Interviewer: The binder, an antibody Fv, covers a mostly helical surface rich in lysine and arginine on aq_532, an uncharacterized protein from Aquifex aeolicus.

The target sequence is: SDYLLRAESLFSQLKDANAKEETPYLYGKVKGYYEAIKLYAVEYKEDRIKTLFTLMSKNTKKAVRGAYTEREPLTELITFEPRVYFEEYCDGIMDECFYEKHYEKEKFIELVDYFSLKRRVEFLRNHEGKYCAPFDFGMAEALFNAVSLELMQEKPDEKVLIALREKLEPILVMAEEKLRYAMKKELPCYRNRLSEHIGYWKP

The starting antibody is: VH: QVTLKESGPTLVKPTQTLTLTCTFSGFSLSTFGMGVAWIRQPPGKALEWLAHIYWDDDEDYYPALKNRLTITKDTSKNQVVLTMTNMDPVDTATYYCARIEGYYDSSGPFDYWGQGTLVTVSS VL: EIVLTQSPDFQSVTPKEKVTITCRASQSIGTYIHWYQQKPDQYPKLLIKYASESISGVPSRFSGSGSGTDFTLTINSLEAEDAATYYCQQSYSWPYTFGQGTKVEIK

Backbone model:
């Protein structure tokens, strides 16, 4: 397939720049997008492959630049923000009315436990996941972005969502374990940013 | 129906700052994958990429000119602005803006170009 | 930075004959090469992307080939309106660079 040849060129660029060692967060993110693309290739979904490949190629360029300039920025986090609506139920016998909160695409949100995934990724992003678990966090963030993008589709594909979730969970757990350990032991990756946390810590 | 047009001064004195505006239509920099680049061509010479900016605010500059260049965008006005400081007679060139075809692969080509504007740097 | 060297610098060619322009990269760039046509006093126009991919609205007589370090633009049967300068450009790595150009004239 065309995406395989293009991916080879991107991975060659990453190898030439030693990105795995120099920019491990972005390297992980590129790998995560590639894993998501492979899942879509099984489903023969060209438009979704191309969208994810745009992100993959962009993060490759940022990784290569970062390796040469010794700077590794956080890159895109894509979140699905479902519309909320309320259904009113009134019990004529008890003369009471209740509101029931619903989300658009609620079935798909529940299928992947989306709000939990979102909170977990955001926690890593806000608490030095890039420094304490760069490869796993980058990979998890890309797979999470793929979940968000799928939920944004007019008709999300349940098979793809399940596959993405299954790929994402163990990587996310690994990133969380590494960060939790770093926080508990006050490792340099976490400790070096402690002063910034004072300003952002929940009152 | 994609069009781009460069505007700005055509004569600049040495040491002055050049500001060029690219105004475009038929696409938006809010559109996923889209980018705009500035390329120049000294009279009778080859094309030289200067800078680009993408929909996601990612920007890059030609390394030797990095300290002299700033690229910014105003998505609501469909404009991209290039600022180049400390102009010198060697910077005399036709300056083009061009769209980057970055969907699918962000390393895409320059698929639509403006007509270009000649900027002459002399006393 | 990647240097692109085009050959020849100049060609004078009889109408209807085949034109071949080469571009050699100083390192492997996969298929990340694009070709542009620039007529006198005009802006460049994209002819071929990613070494060999066609562009809508470009005559079929234009084709590209190659990968790695050696790339070729071919004009199968030269027309009068094809008199122009042709540039290759790489987008493999930063900074992006252009070849020095190949001028094609009608003999």

How should we read the comparisons?

Designer: All structures and outcomes here are computed predictions, not measurements. Each variant is compared with the parent, the best design so far. Numbering is sequential along each chain, not an antibody scheme.

Interviewer: How would you describe the impact of light-chain p.Ser28Arg + p.Ser93Tyr on binding?

Designer: Negligible, the prediction says, so the parent stays. Neither serine holds a target contact, nor does the new arginine. Light-chain Tyr93 settles against target Val64 and Tyr68, but the heavy chain both gains and loses contacts, which may offset that.

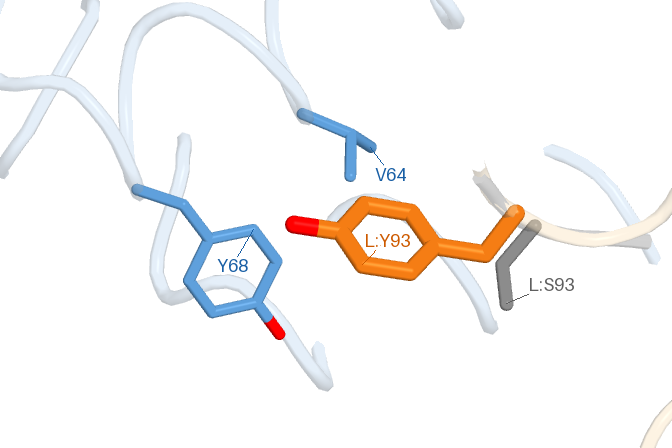
Light-chain p.Ser93Tyr, with the old side chain gray, the new one orange, and target Val64 and Tyr68 blue. Throughout, dashed lines are the polar contacts of just the one model drawn; the text follows the consensus of the predictions, so the two can differ.

Interviewer: What happens to binding with heavy-chain p.Lys66Glu + light-chain p.Ser93Thr?

Designer: It is predicted to deteriorate, so neither is kept. Heavy-chain position 66, in the framework, has no lasting target contact either way. The threonine grazes target Val64, and light-chain Trp94 gains contact with target Tyr68. These contacts don't explain the decline.

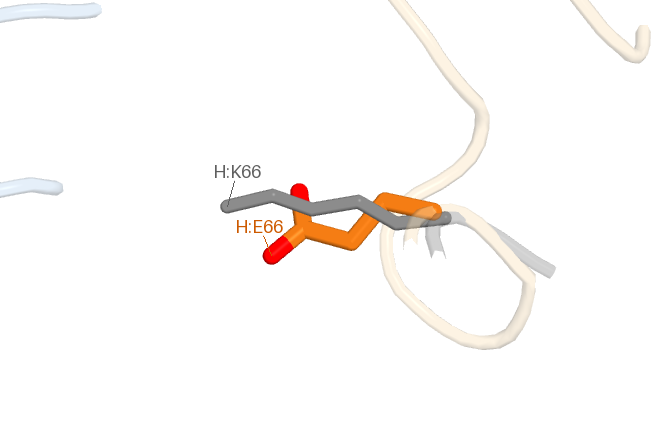
Heavy-chain p.Lys66Glu, with no target residue near enough to draw.

Interviewer: Suppose someone swaps in heavy-chain p.His52Asp. Is that an upgrade?

Designer: No, a large predicted downgrade, and histidine stays. Old and new side chains, in CDR-H2, only brush target Lys61. Nearby, heavy-chain Tyr54 and Trp55 lose packing against target Lys58 and Thr54, respectively. An acid seems suited to this basic patch, but in this parent it may unsettle its aromatic neighbours.

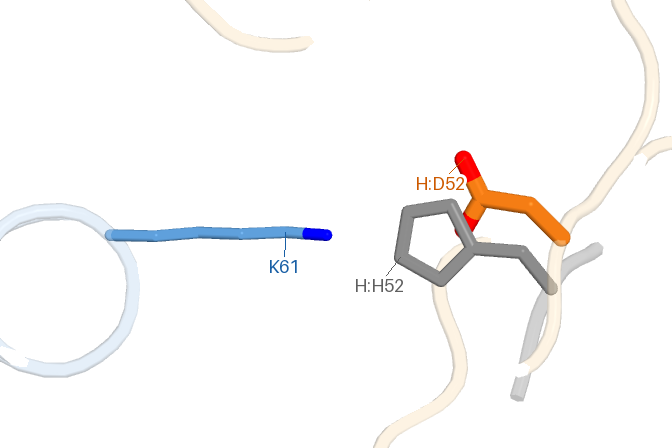
Heavy-chain p.His52Asp beside target Lys61.

Interviewer: What is the impact of heavy-chain p.Gly102Ala + p.Ser107Gln with light-chain p.Ser28Arg + p.Ser93Tyr?

Designer: Positive, by prediction, and all four enter the new parent. In CDR-H3, Gln107 hydrogen-bonds to target Gln13, whereas serine only skims Lys61; Ala102, like glycine, grazes target Thr54. Light-chain Arg28 forms a salt bridge with target Asp16, and Tyr93 covers target Val64 and Tyr68. The light-chain pair alone makes little difference, so the heavy-chain pair probably contributes, perhaps through glutamine's longer reach.

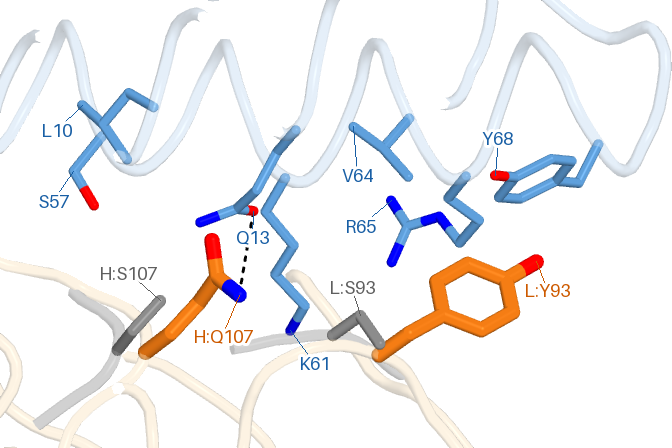
Heavy-chain p.Ser107Gln + light-chain p.Ser93Tyr among target residues including Gln13, Lys61, Val64 and Tyr68.

Interviewer: What happens with heavy-chain p.Gly35Ala + light-chain p.Arg28Ser + p.Thr31Asn + p.Tyr96Trp?

Designer: Predicted binding stays level, and the parent stands. The light chain gives up its salt bridge to target Asp16 and a faint touch on Lys61, while its Asn31 just reaches target Ser9. Heavy-chain position 35 stays out of contact. That salt bridge looks dispensable, as exposed ones often are.

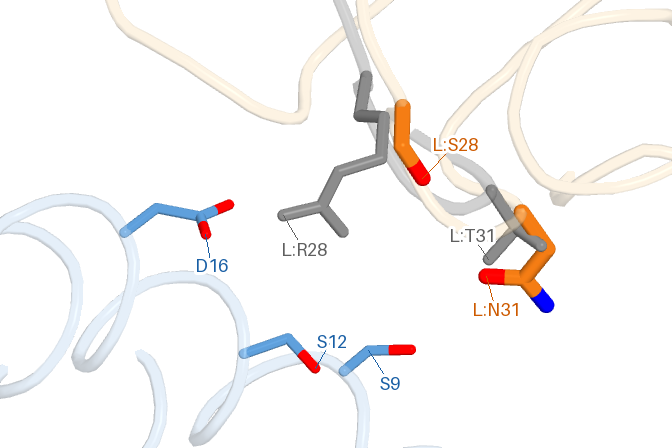
Light-chain p.Arg28Ser + p.Thr31Asn with target Ser9, Ser12 and Asp16.

Interviewer: Would light-chain p.Trp94Leu be an upgrade?

Designer: No, a predicted downgrade, so tryptophan stays. Its broad ring in CDR-L3 lies against target Arg65, whereas leucine merely brushes Lys61. Light-chain Tyr93 also loses target Tyr68. Aromatic faces suit arginine, and in this setting nothing appears to make up for the lost packing.

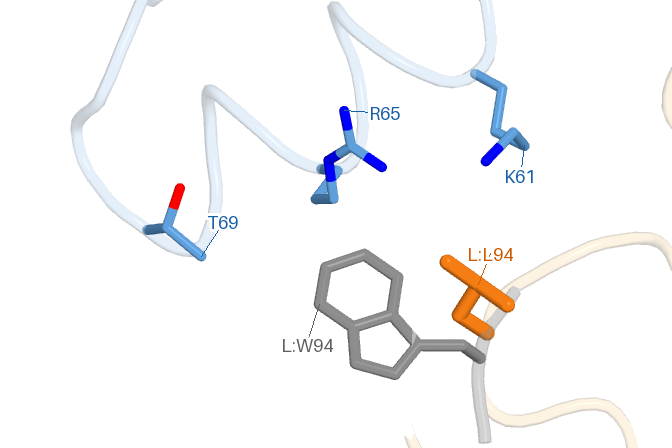
Light-chain p.Trp94Leu with target Lys61, Arg65 and Thr69.

Interviewer: How would you describe the impact of light-chain p.Thr31Asn + p.Ile55Thr + p.Tyr96Trp?

Designer: Strongly negative, as modelled, so the parent remains. None of the new residues holds the target, and only the old tyrosine even grazes it. Farther off, heavy-chain Trp55 loses its packing and Tyr104 its backbone-to-backbone hydrogen bond, both with target Thr54. The harm seems indirect and can't be assigned to one substitution.

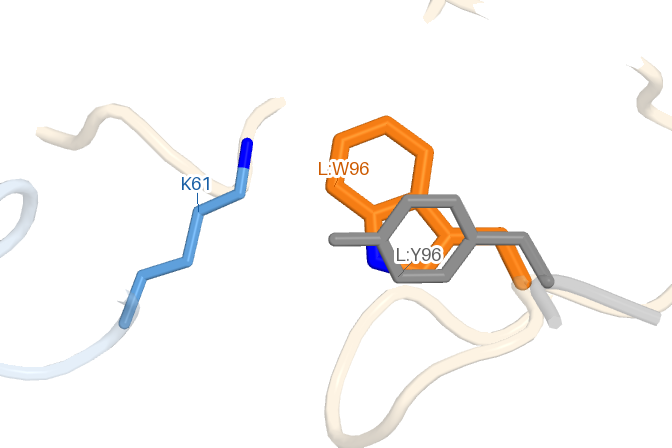
Light-chain p.Tyr96Trp near target Lys61.

Interviewer: What happens when the binder carries heavy-chain p.His52Asp + light-chain p.Thr31Asn + p.Trp94Leu + p.Tyr96Trp?

Designer: Binding is expected to stay level, and nothing is carried forward. Heavy-chain position 52 loses its hydrogen bond to target Lys61, but light-chain Trp96 now rests on that lysine. Light-chain Leu94 keeps the packing on target Arg65, and Asn31 skims target Ser9. Two substitutions that hurt alone are tolerated here, suggesting that their effects depend on their neighbours.

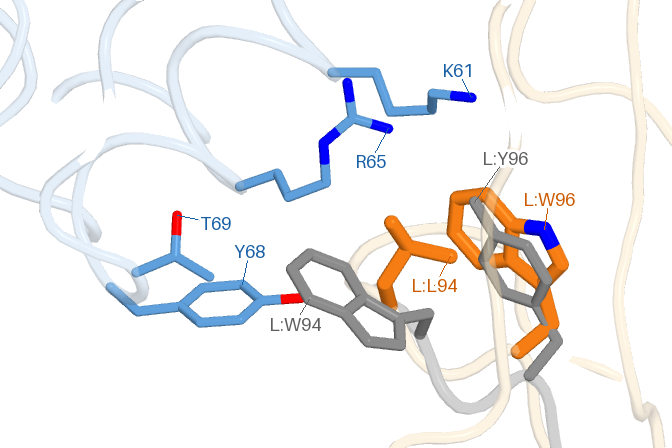
Light-chain p.Trp94Leu + p.Tyr96Trp with target Lys61, Arg65, Tyr68 and Thr69.

Interviewer: Suppose we take heavy-chain p.Met34Val + light-chain p.Thr31Asn + p.Trp94Leu. An upgrade?

Designer: No, more of a wash in the prediction, leaving the parent unchanged. The first two positions make no stable target contact before or after, and leucine lets go of target Arg65. New packing elsewhere, including heavy-chain Tyr54 against target Lys61, may compensate.

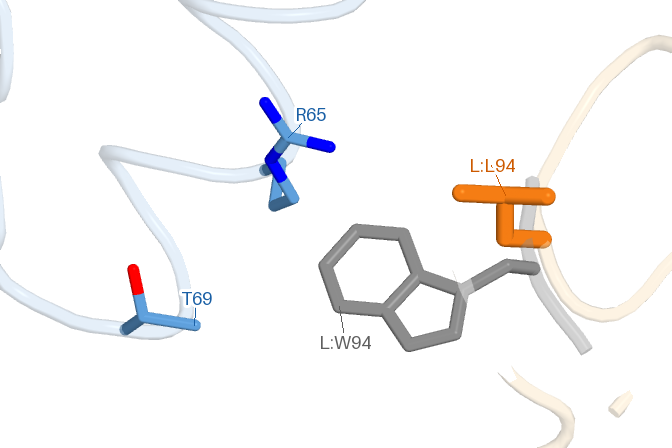
Light-chain p.Trp94Leu with target Arg65 and Thr69.

Interviewer: What is the impact of heavy-chain p.Met34Val + p.His52Asp + p.Ser106Thr with light-chain p.Thr31Asn + p.Ile55Thr?

Designer: Slightly positive, as computed, and all five join the parent. In CDR-H3, Thr106 keeps hydrogen bonds to target Ser57 and Lys58 and adds packing against Thr54, plausibly through its extra methyl. Heavy-chain Asp52 only grazes target Lys61, where histidine forms a hydrogen bond, and the other three have no steady contact. No single substitution can claim the gain.

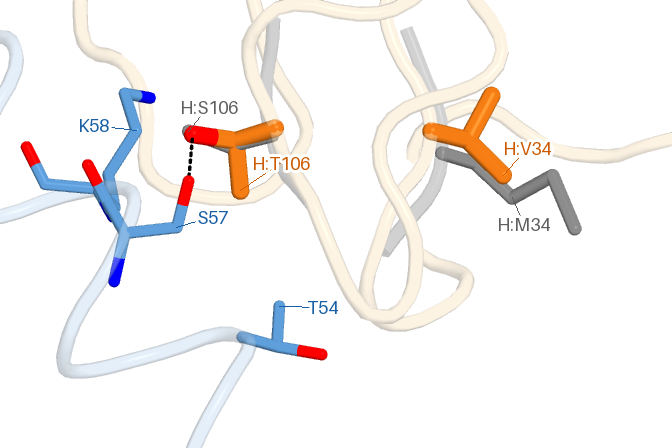
Heavy-chain p.Ser106Thr + p.Met34Val with target Thr54, Ser57 and Lys58.

Interviewer: What happens with heavy-chain p.Thr106Ala + light-chain p.Arg28Ser?

Designer: Predicted binding improves slightly, making this the parent. Alanine gives up threonine's side-chain hydrogen bonds and its contact with target Thr54, yet keeps the backbone hydrogen bond to Ser57 and nestles against Ser57 and Lys58. A close fit may matter more here than a hydroxyl. Light-chain Arg28 has no lasting contact by this stage, and neither does serine.

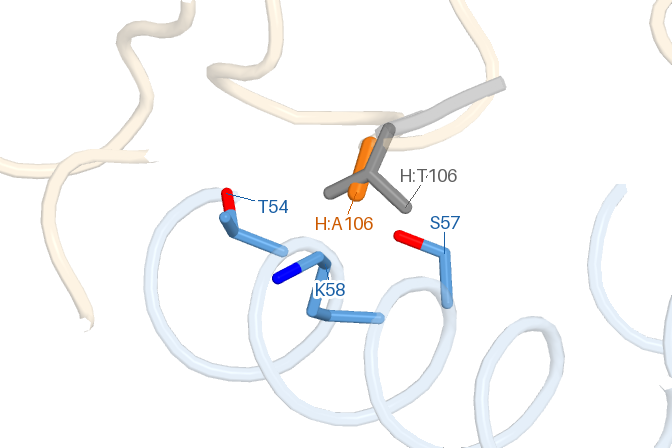
Heavy-chain p.Thr106Ala with target Thr54, Ser57 and Lys58.

Interviewer: Would heavy-chain p.Asp52Trp + p.Tyr103Leu with light-chain p.Tyr93Leu be an upgrade?

Designer: No, a large predicted downgrade, and none is kept. In this parent, heavy-chain Asp52 forms a salt bridge with target Lys61; tryptophan can only lean on it. Heavy-chain Leu103 loses tyrosine's packing on target Lys50 and just brushes Thr54. Light-chain Leu93 retains target Val64 but loses Asp16 and Ala17. Lost charge pairing and lost aromatic surface could both contribute.

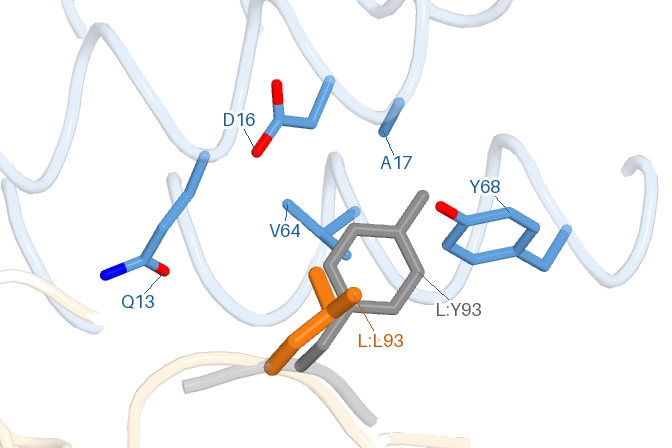
Light-chain p.Tyr93Leu with target Gln13, Asp16, Ala17, Val64 and Tyr68.

Interviewer: How would you describe the impact of light-chain p.Trp94Leu + p.Tyr96Trp?

Designer: Negligible, as modelled, so the parent holds. Leucine keeps target Arg65 but not Tyr68 or Thr69, and tryptophan lies against target Lys61 as tyrosine does. New contacts between light-chain Tyr93 and target Gln13 may balance the losses.

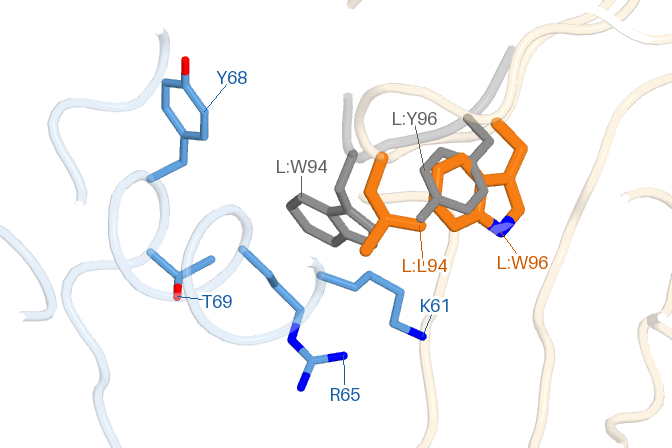
Light-chain p.Trp94Leu + p.Tyr96Trp beside target Lys61, Arg65, Tyr68 and Thr69.

Interviewer: What happens with heavy-chain p.Phe32Met + p.Tyr54Asp?

Designer: Predicted binding deteriorates sharply, so both are dropped. In CDR-H1, methionine covers target Thr51, Thr54 and Leu55, as phenylalanine does. Aspartate replaces tyrosine's packing on target Lys58 and hydrogen bond to Lys61 with a salt bridge to Lys58. But heavy-chain Asp56 loses its own bridge to that lysine, and heavy-chain Tyr104 loses packing on target Arg6 and Phe53. The new acid may simply compete with its neighbour, though either substitution could be responsible.

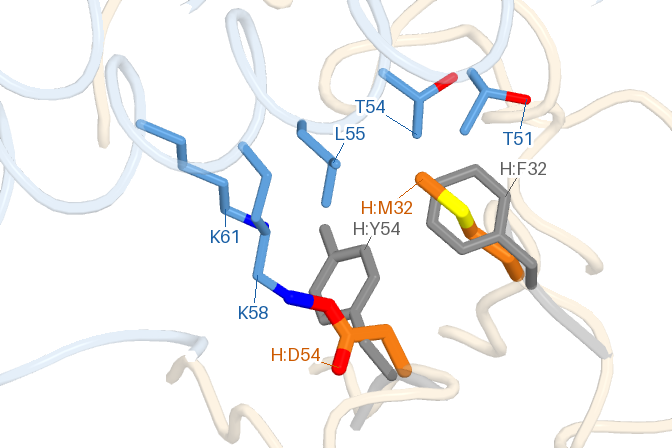
Heavy-chain p.Phe32Met + p.Tyr54Asp with target Thr51, Thr54, Leu55, Lys58 and Lys61.

Interviewer: Which design comes out best overall?

Designer: The current parent, predicted to bind far better than the start, with a confidently modelled interface. It carries heavy-chain p.Met34Val + p.His52Asp + p.Gly102Ala + p.Ser106Ala + p.Ser107Gln and light-chain p.Thr31Asn + p.Ile55Thr + p.Ser93Tyr.

Its sequence is: VH: QVTLKESGPTLVKPTQTLTLTCTFSGFSLSTFGVGVAWIRQPPGKALEWLADIYWDDDEDYYPALKNRLTITKDTSKNQVVLTMTNMDPVDTATYYCARIEAYYDAQGPFDYWGQGTLVTVSS VL: EIVLTQSPDFQSVTPKEKVTITCRASQSIGNYIHWYQQKPDQYPKLLIKYASESTSGVPSRFSGSGSGTDFTLTINSLEAEDAATYYCQQSYYWPYTFGQGTKVEIK

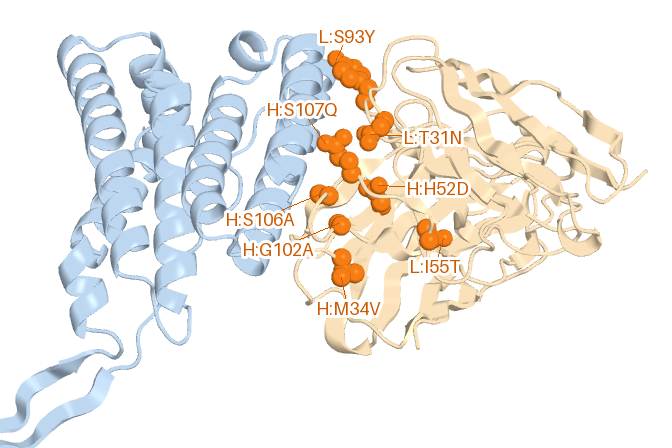
The whole final complex, with the target pale blue, the binder pale orange, and side chains that differ from the start as orange spheres.

Interviewer: So what does this target want from a binder?

Designer: The predictions favor acids facing its basic residues, with aromatic packing alongside. Heavy-chain Asp52, Asp56, Asp58 and Asp60 meet target Lys58, Lys61, Lys62 and Arg65, while heavy-chain Asp105 and light-chain Glu53 pair with target Arg6. The rings come from heavy-chain Phe32, Tyr54, Trp55, Tyr103 and Tyr104, and light-chain Tyr32, Tyr92, Tyr93, Trp94 and Tyr96. The favored combinations also put a small residue at heavy-chain 106, against target Ser57, and glutamine at 107, reaching target Gln13.

They argue against trading interface rings for leucine, methionine or an extra acid, since variants doing so at best break even. And they caution against judging a substitution apart from its setting: heavy-chain Asp52 is strongly unfavorable alone in the starting antibody, yet belongs to the best predicted design.